# Editing a minibinder against a copper(I)-binding protein from Betaproteobacteria

Target sequence: MIRAHFRHCVIIALLAATIPTAQAAEPTTVTVHDAWARATPPGIRVGGGYVTVANTGKQADRLVGASSPLAEKAEIHISETVDGMARMRHLKDGVKIPAGKEVILAPGGIHLMFLGLKQAIVKDEVVPVTLQFERAGEIDVQLRAAQIGSLKAPASTEDATHAH

Starting binder sequence: EEEEEEYEVIARMFELIDLIAQGSSDEAILRAFIEIYKKYPDSEHADEIKSLGKFILKLMRERKRR

A model of the two together, with the target as the first chain:
């Protein structure tokens, strides 16, 4: 009677000792937000896409590739101005996403470049993209198209989703 | 090397689109367009550059009506 109850208490204590140890593992978590693209002028088959990548994990990650069914290929590029001239480089080694940090892909900086667009990117339409991360693997995102030449994401729908 | 020139052409087209979106003067936009059009006649993007020129002219006609 009393002996059986004490044995169950000892078993419970052993389980409690193991639970805190299991919780020490850190997740490798990368999230993507503020995903958008520019609409394309008529007849243009190249386009720009933009995301913000947050790494809430304890290990650095790397964005190493991108693809979209709407383009023949997607690459990671950096735009820069050198002596007043626009330049663009393919980042063949991708973009480091440091632990606990965000990296912003935006016009005038790092961006996704869509090559061989199979259709125009139209304002308010969606461009599906798969991002390839070295540690996090593949992350599917939907880029909402802003107007031609936009400098920033379309603002309203993301704020409304989170504001409620 | 050939990829680097292609990326240069694309960068120049994006720069031209930025000038248009910023509301730059018609003279600045046309100067930038003509430079790109003359420099890259054999680019695989040459037809795209031509289409961009048509788009620019359409926008300029609309601006002048104000």
């Amino acid at each position: 009677m009393i002996r059986a109850h004490f044995r169950h208490c000892v078993i419970i204590a052993l389980l409690a000792a193991t639970i805190p140890t299991a919780q020490a593992a850190e997740p490798t978590t990368v999230t993507v937000h503020d995903a958008w693209a520019r609409a394309t002028p008529p007849g243009i088959r190249v386009g720009g896409g933009y995301v913000t990548v947050a790494n809430t994990g304890k290990q650095a990650d790397r964005l190493v590739g991108a693809s979209s069914p709407l383009a023949e290929k997607a690459e990671i590029h950096i735009s820069e101005t050198v002596d007043g001239m626009a330049r663009m480089r393919h980042l063949k080694d991708g973009v480091k996403i440091p632990a606990g940090k965000e990296v912003i892909l935006a016009p005038g900086g790092i961006h996704l470049m869509f090559l061989g667009l199979k259709q125009a990117i139209v304002k308010d339409e969606v461009v599906p993209v798969t991002l390839q991360f070295e540690r996090a693997g593949e992350i599917d995102v939907q880029l909402r198209a802003a107007q031609i030449g936009s400098l920033k994401a379309p603002a309203s729908t993301e704020d409304a989703t989170h504001a409620h | 090397e050939e990829e680097e020139e292609e990326y240069e052409v694309i960068a120049r087209m994006f720069e031209l689109i930025d000038l248009i979106a910023q509301g730059s003067s018609d003279e600045a936009i046309l100067r930038a367009f003509i430079e790109i059009y003359k420099k890259y006649p054999d680019s695989e993007h040459a037809d795209e550059i031509k289409s961009l020129g048509k788009f620019i002219l359409k926008l300029m006609r609309e601006r002048k009506r104000r």

All structures and binding outcomes described here came from a model, and none was measured.

## Design 1

I10K, Y40F and E48Q were predicted to diminish binding. In the binder's first helix, I10 had lain against the target's V46, M88 and M113, whereas lysine reached only V46. In the third helix, Q48 kept the hydrogen bond to the backbone of target R45 but gave up the salt bridge. Position 40, in a loop, stayed clear of the target. A charge beside greasy side chains was a plausible cost, and the edits were dropped.

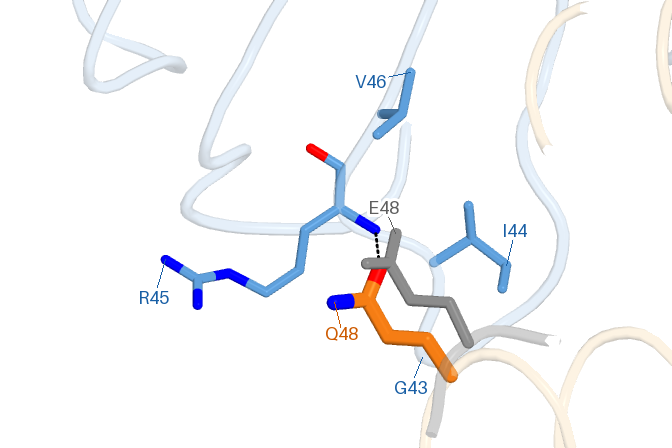
E48Q near target I44 and R45, with the old side chain in gray, the new one in orange and target residues in blue. In every panel, a dashed line is a polar contact in that particular model; the text counts only contacts that most of the models share.

## Design 2

With F14Y, I17M and D18L, the design scored far below the starting binder. Y14 added contacts with target G48, H111 and M113 and a hydrogen bond to Y50, while M17 reached I44 as well as P41. L18, however, traded the salt bridge to target R38 for contact with P107. Putting a hydrocarbon at that polar site may have outweighed the gains.

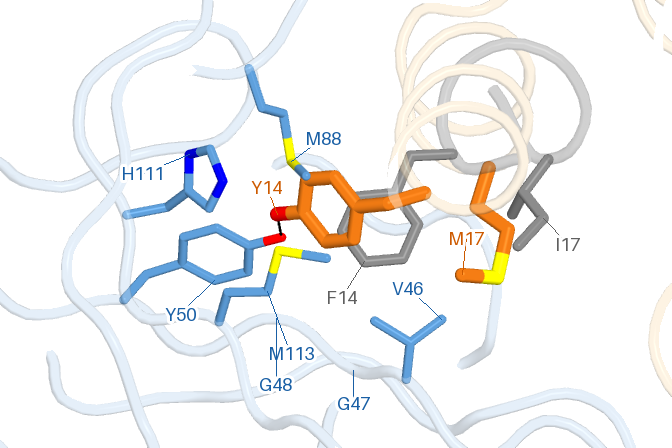
F14Y and I17M, with target V46, Y50, M88, H111 and M113.

## Design 3

E3A, D18E and S51R left predicted binding about the same. E3 had only grazed target K92, so alanine had little to lose. The longer E18 preserved the salt bridge to target R38 and added a hydrogen bond to Y50, and R51 bonded to the backbone of G43. These extra bonds brought no net advantage, and the starting binder remained the best design so far.

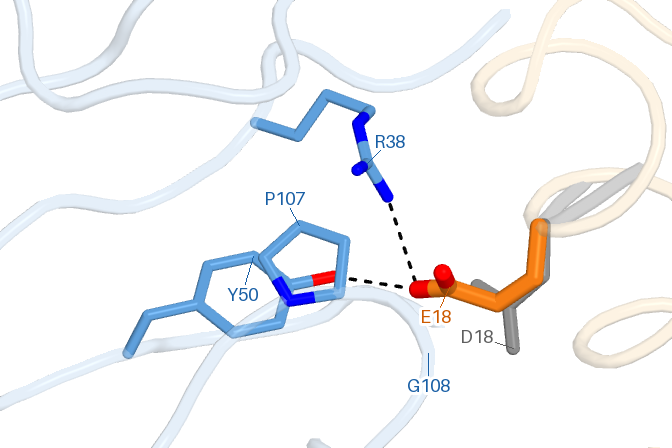
D18E near target R38 and Y50, with the old binder laid onto the new pose.

## Design 4

The modelled interaction got much weaker with A11F, F14L and E48D. F11 extended to target A86, and L14 still met V46, G47 and M88. The shorter D48 lay against target R45 but lost the salt bridge, the backbone hydrogen bond and the contact with I44. Short reach at 48 and the missing ring at 14 were both possible causes.

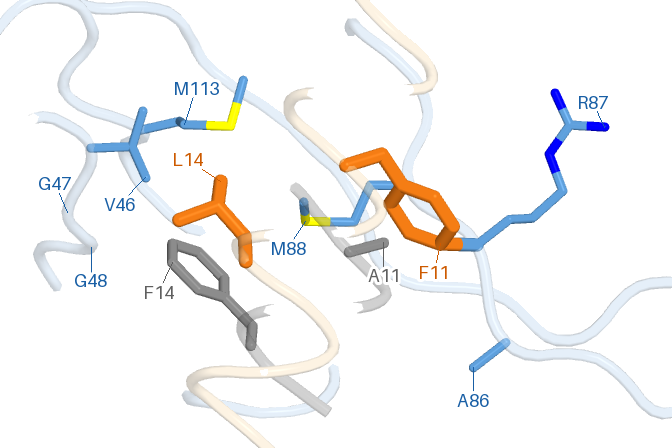
F14L and A11F, with target V46, G47, A86, R87 and M88.

## Design 5

E3L, Y7L and S51N were expected to hurt. Y7, in the first helix, had hydrogen-bonded to target E75 and rested on H77, H90 and M113. Leucine, shorter and without a hydroxyl, merely brushed H77. Since L3 made no lasting contact and N51 stayed on target G43, losing the tyrosine was the likeliest explanation.

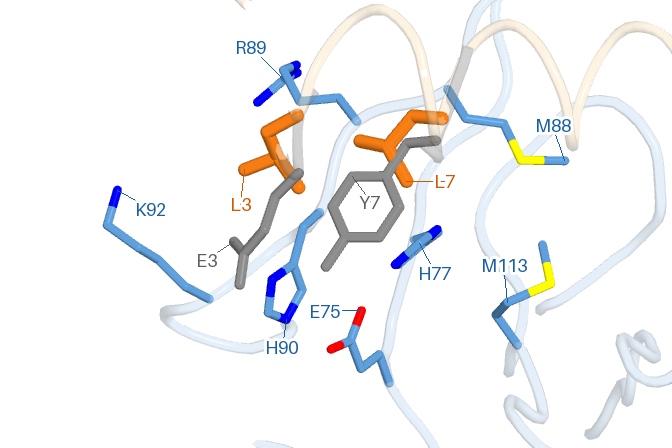
Y7L and E3L, with target E75, H77, H90, K92 and M113.

## Design 6

A binder carrying I10Y, F14H and A21T was less likely to bind, by the model. Its pose shifted, with Y10 leaving target M88 and M113 for R45, L115 and G116, and H14 losing G47. T21 gained a hydrogen bond to target R38, but Y7 lost its bond to E75. Like charges also drew together: binder E6 with target E72, and binder R12 with target R87. The larger residue at 10 may have displaced the helix.

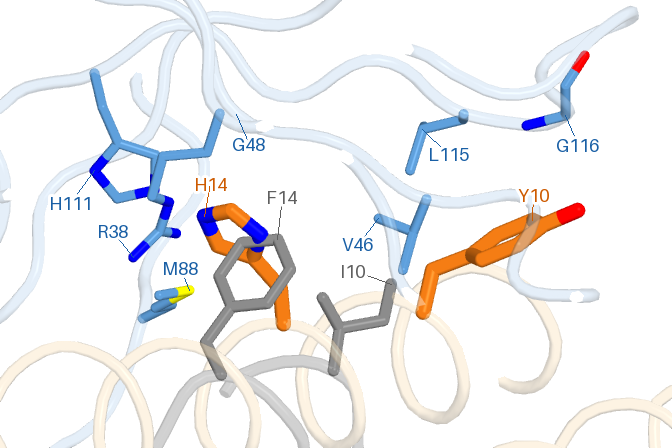
F14H and I10Y, with target V46, M88, L115 and G116.

## Design 7

A11R, E48Q and S51A were predicted to boost binding. R11 lay against target H77 and M88, while binder I10 moved from M113 to L115 and E15 gained a hydrogen bond to the backbone of M88. A51 stayed on target G43, a site a small side chain could cover. Q48 again held the backbone of R45 without a salt bridge, so that charge pair appeared dispensable. No edit could be credited alone, and all were carried forward in the best design so far.

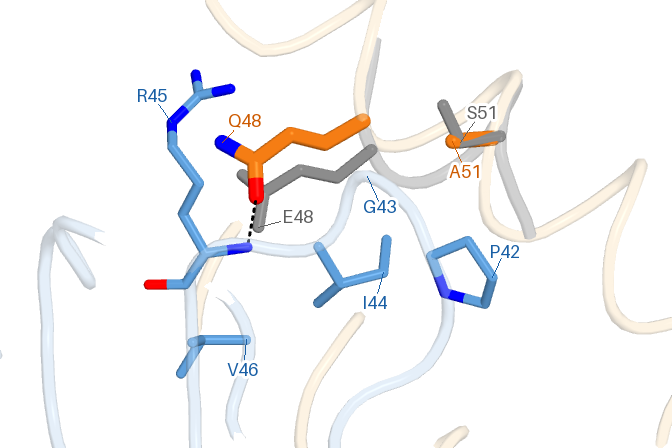
E48Q and S51A, with target G43, I44 and R45.

## Design 8

Y7L, E8D and F14H scored below the best design so far. F14 had by now settled across target V46, G47, G48, M88, H111 and M113, and the smaller, more polar histidine missed G48 and H111. L7 and D8 lost faint contacts with target E75 and R87, respectively. Glycines leave room for a broad ring to lie close to a strand, and histidine probably filled that space less well.

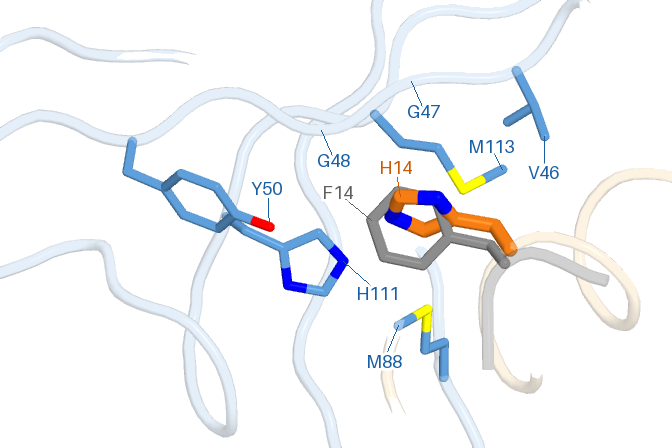
F14H, with target V46, G47, G48, M88, H111 and M113.

## Design 9

With I17L, L19M and F55Y, the modelled interaction got stronger. L17 shifted from target P41 to I44, and M19 made no lasting contact. In the third helix, Y55 stayed on target P41 and I148 but left P42, while binder Y7 picked up K73. Leucine's preference for helices may have helped, but the contacts did not clearly explain the gain. This became the best design so far.

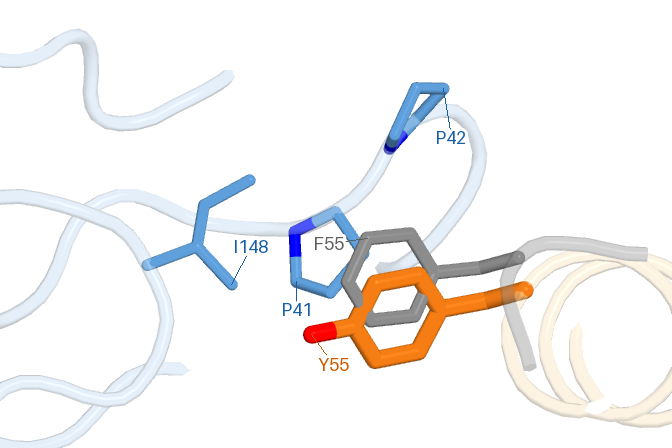
F55Y, with target P41, P42 and I148.

## Design 10

M13R, F14S and L17E made the binder far less likely to bind, by the model, which could no longer place it reliably. M13 and L17 had been next to target I44, and F14 had covered the patch around V46 and M88. Removing the ring and putting charges beside it presumably stripped this face of the helix of its hydrophobic character.

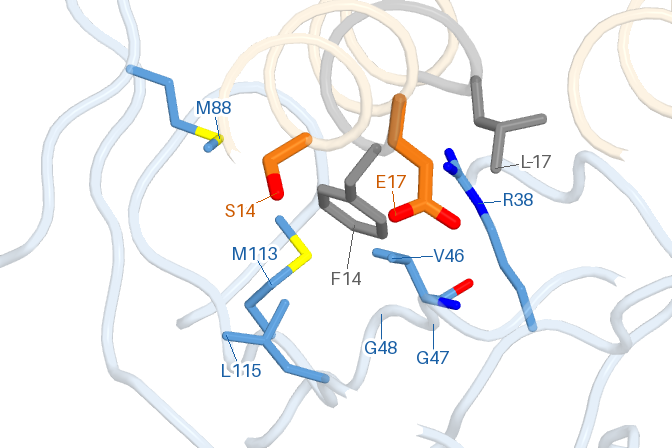
F14S and L17E, with target R38, V46, G47, G48, M88 and M113.

## Design 11

E2S, E15I and I49V were expected to help. I15 gave up glutamate's hydrogen bond to the backbone of target M88 but lay along A86, R87 and M88, a stretch of strand that plausibly suited a nonpolar partner. Elsewhere, binder Y7 bonded to target H77, L17 met P41 and Q22 reached L151. S2 and V49 had no lasting target contacts, making I15 the likeliest contributor, though it was not tested alone. The edits were kept in the best design so far.

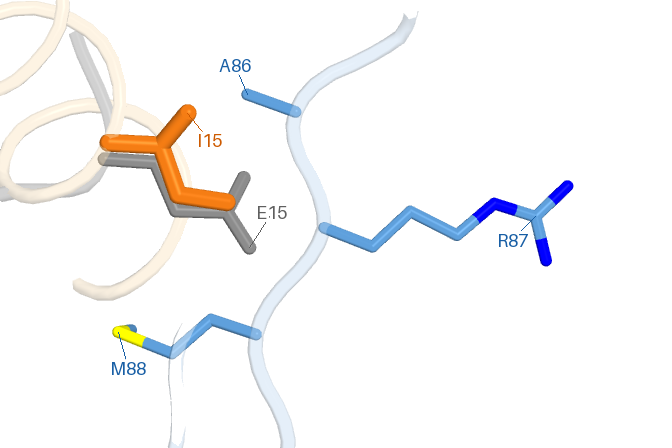
E15I, with target A86, R87 and M88.

## Design 12

F14Y, D18E and A21P made no appreciable difference to predicted binding and were not kept. Y14 covered the same target residues as phenylalanine, and P21 touched G149 and L151. E18 exchanged the salt bridge to target R38 for hydrogen bonds to S79 and the backbone of G108. Tyrosine was thus tolerated at 14 here, pointing to D18L or I17M as the trouble in design 2.

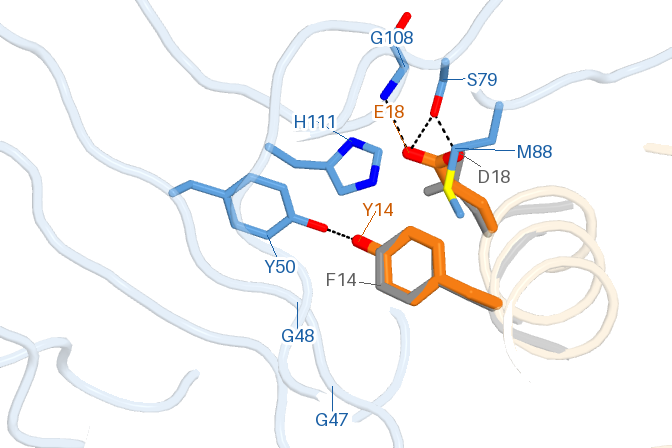
F14Y and D18E, with target G48, S79, M88, G108 and H111.

## Design 13

A21K, L52M and Y55M scored far below the best design so far, with no reliable placement on the target. A21 had sat against target G149, L52 had grazed I44, and Y55 had rested on P41 and I148. Lysine may have been too long or too close to the positive charge of target R38, and methionine lacked a ring to lay on P41. Without a pose, both ideas remained tentative.

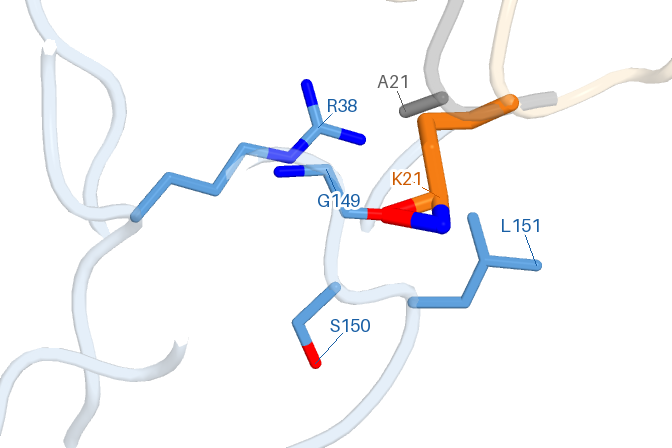
A21K, with target R38, G149, S150 and L151.

## Design 14

L17P, A21R and L52Y were predicted to diminish binding sharply, and the binding arrangement was again uncertain. Proline replaced the leucine on target P41 and, having no backbone NH, could have disrupted the first helix. Arginine put another long cation at 21, near target R38, while tyrosine added bulk at 52, beside target I44. Any of these could have been responsible.

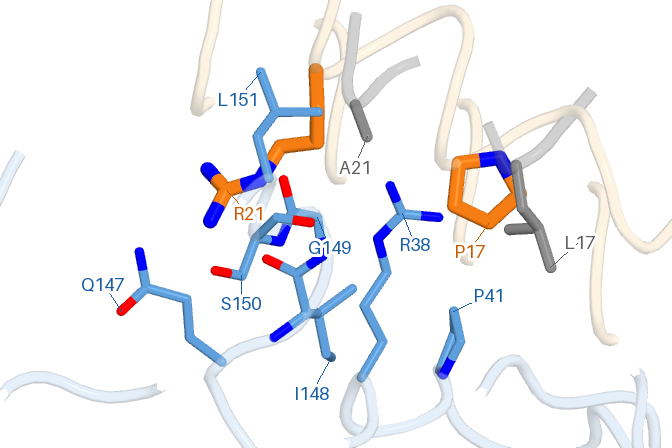
A21R and L17P near target R38, P41 and G149, with the variant laid onto the earlier design's pose.

## Design 15

Q22I, Q48E and A51L weakened the modelled interaction. I22 only skimmed target L151, and L51 remained on G43. E48 kept the backbone hydrogen bond to target R45 and touched I44, but formed no salt bridge. Meanwhile, binder D47 lost its own salt bridge to R45, and M13 left I44. Restoring the acid at 48 therefore brought no evident benefit.

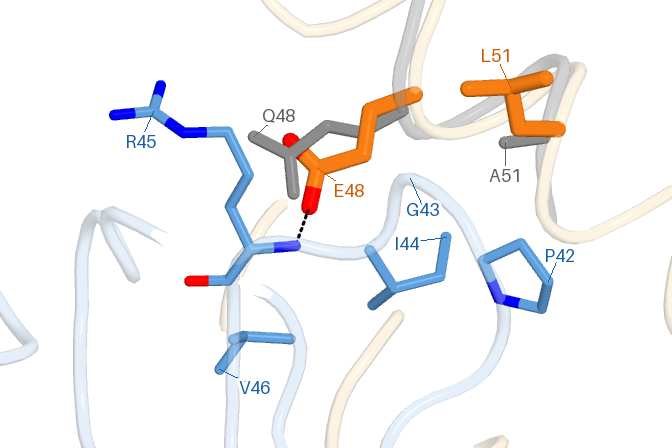
Q48E and A51L, with target G43, I44 and R45.

## Design 16

I10S, F14L and I15L were expected to hurt considerably. S10 retained target V46 but lost L115, and L14 no longer reached H111. L15 made the same contacts as isoleucine. Shrinking the neighboring side chains at 10 and 14 probably left the hydrophobic patch underfilled, consistent with the large drop that accompanied F14L in design 4.

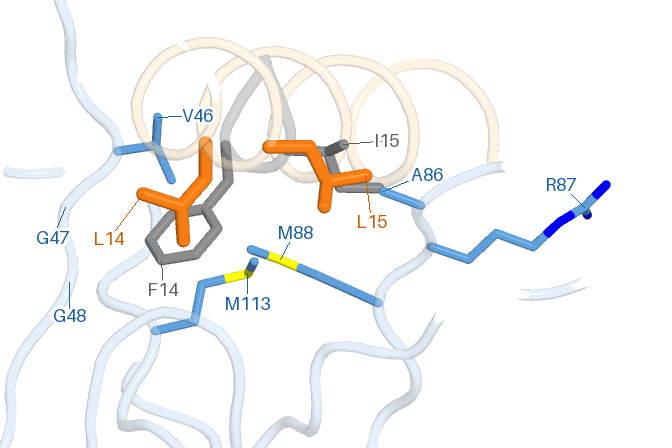
F14L and I15L, with target V46, G48, A86, R87 and M88.

## Design 17

The design with R11Y, M13Q and L17H was much less likely to bind, by the model. Y11 hydrogen-bonded to target H77 and reached M113, but binder Y7 lost its bond to H77, and D47 its salt bridge to target R45. Q13 and H17 made only glancing contacts where methionine and leucine had rested on target I44 and P41. As in design 10, polar residues seemed poorly suited to this loop.

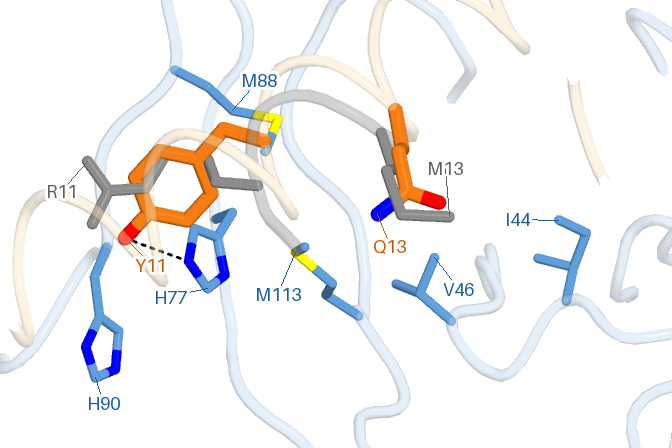
R11Y and M13Q, with target I44, H77, M88 and M113.

## The best design and what the target wants

Design 11 was the best overall and scored far above the start. It combined E2S, A11R, E15I, I17L, L19M, E48Q, I49V, S51A and F55Y.

Final binder sequence: ESEEEEYEVIRRMFILLDMIAQGSSDEAILRAFIEIYKKYPDSEHADQVKALGKYILKLMRERKRR

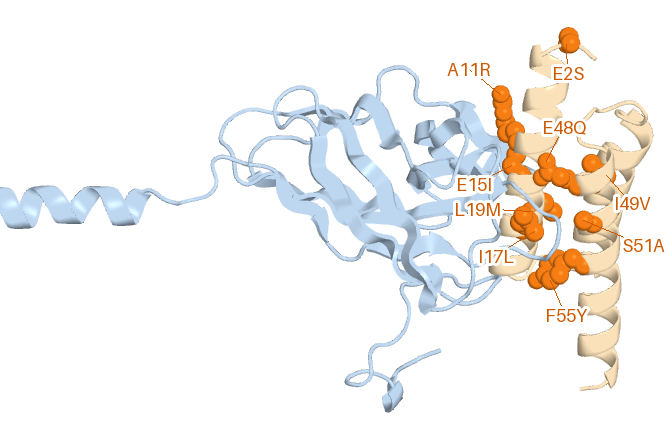
The final complex, with the target in pale blue, the binder in pale orange and the side chains that differ from the start as orange spheres.

The predictions favored a largely nonpolar first helix laid across the target's strands. At its center, binder position 14 needed phenylalanine or tyrosine over target V46, G47, G48, M88, H111 and M113. Around it, the model preferred I10 on V46 and L115, R11 on M88, I15 along A86 to M88, and hydrophobic residues at 13 and 17 against I44 and P41.

Polar contacts framed this core. Binder Y7 bonded to target E75 and H77, and an acid at 18 found R38 or nearby hydrogen-bond partners. From the third helix, D47 paired with target R45 and Q48 reached its backbone. Small residues sufficed at 21 and 51, against target G149 and G43, with an aromatic ring at 55 on P41 and I148.

Because edits came in groups, the warnings remained inferences. The predictions argued against leucine at 7 or 18, lysine, serine or tyrosine at 10, smaller residues at 14, polar residues at 13 and 17, proline at 17, and long cations at 21.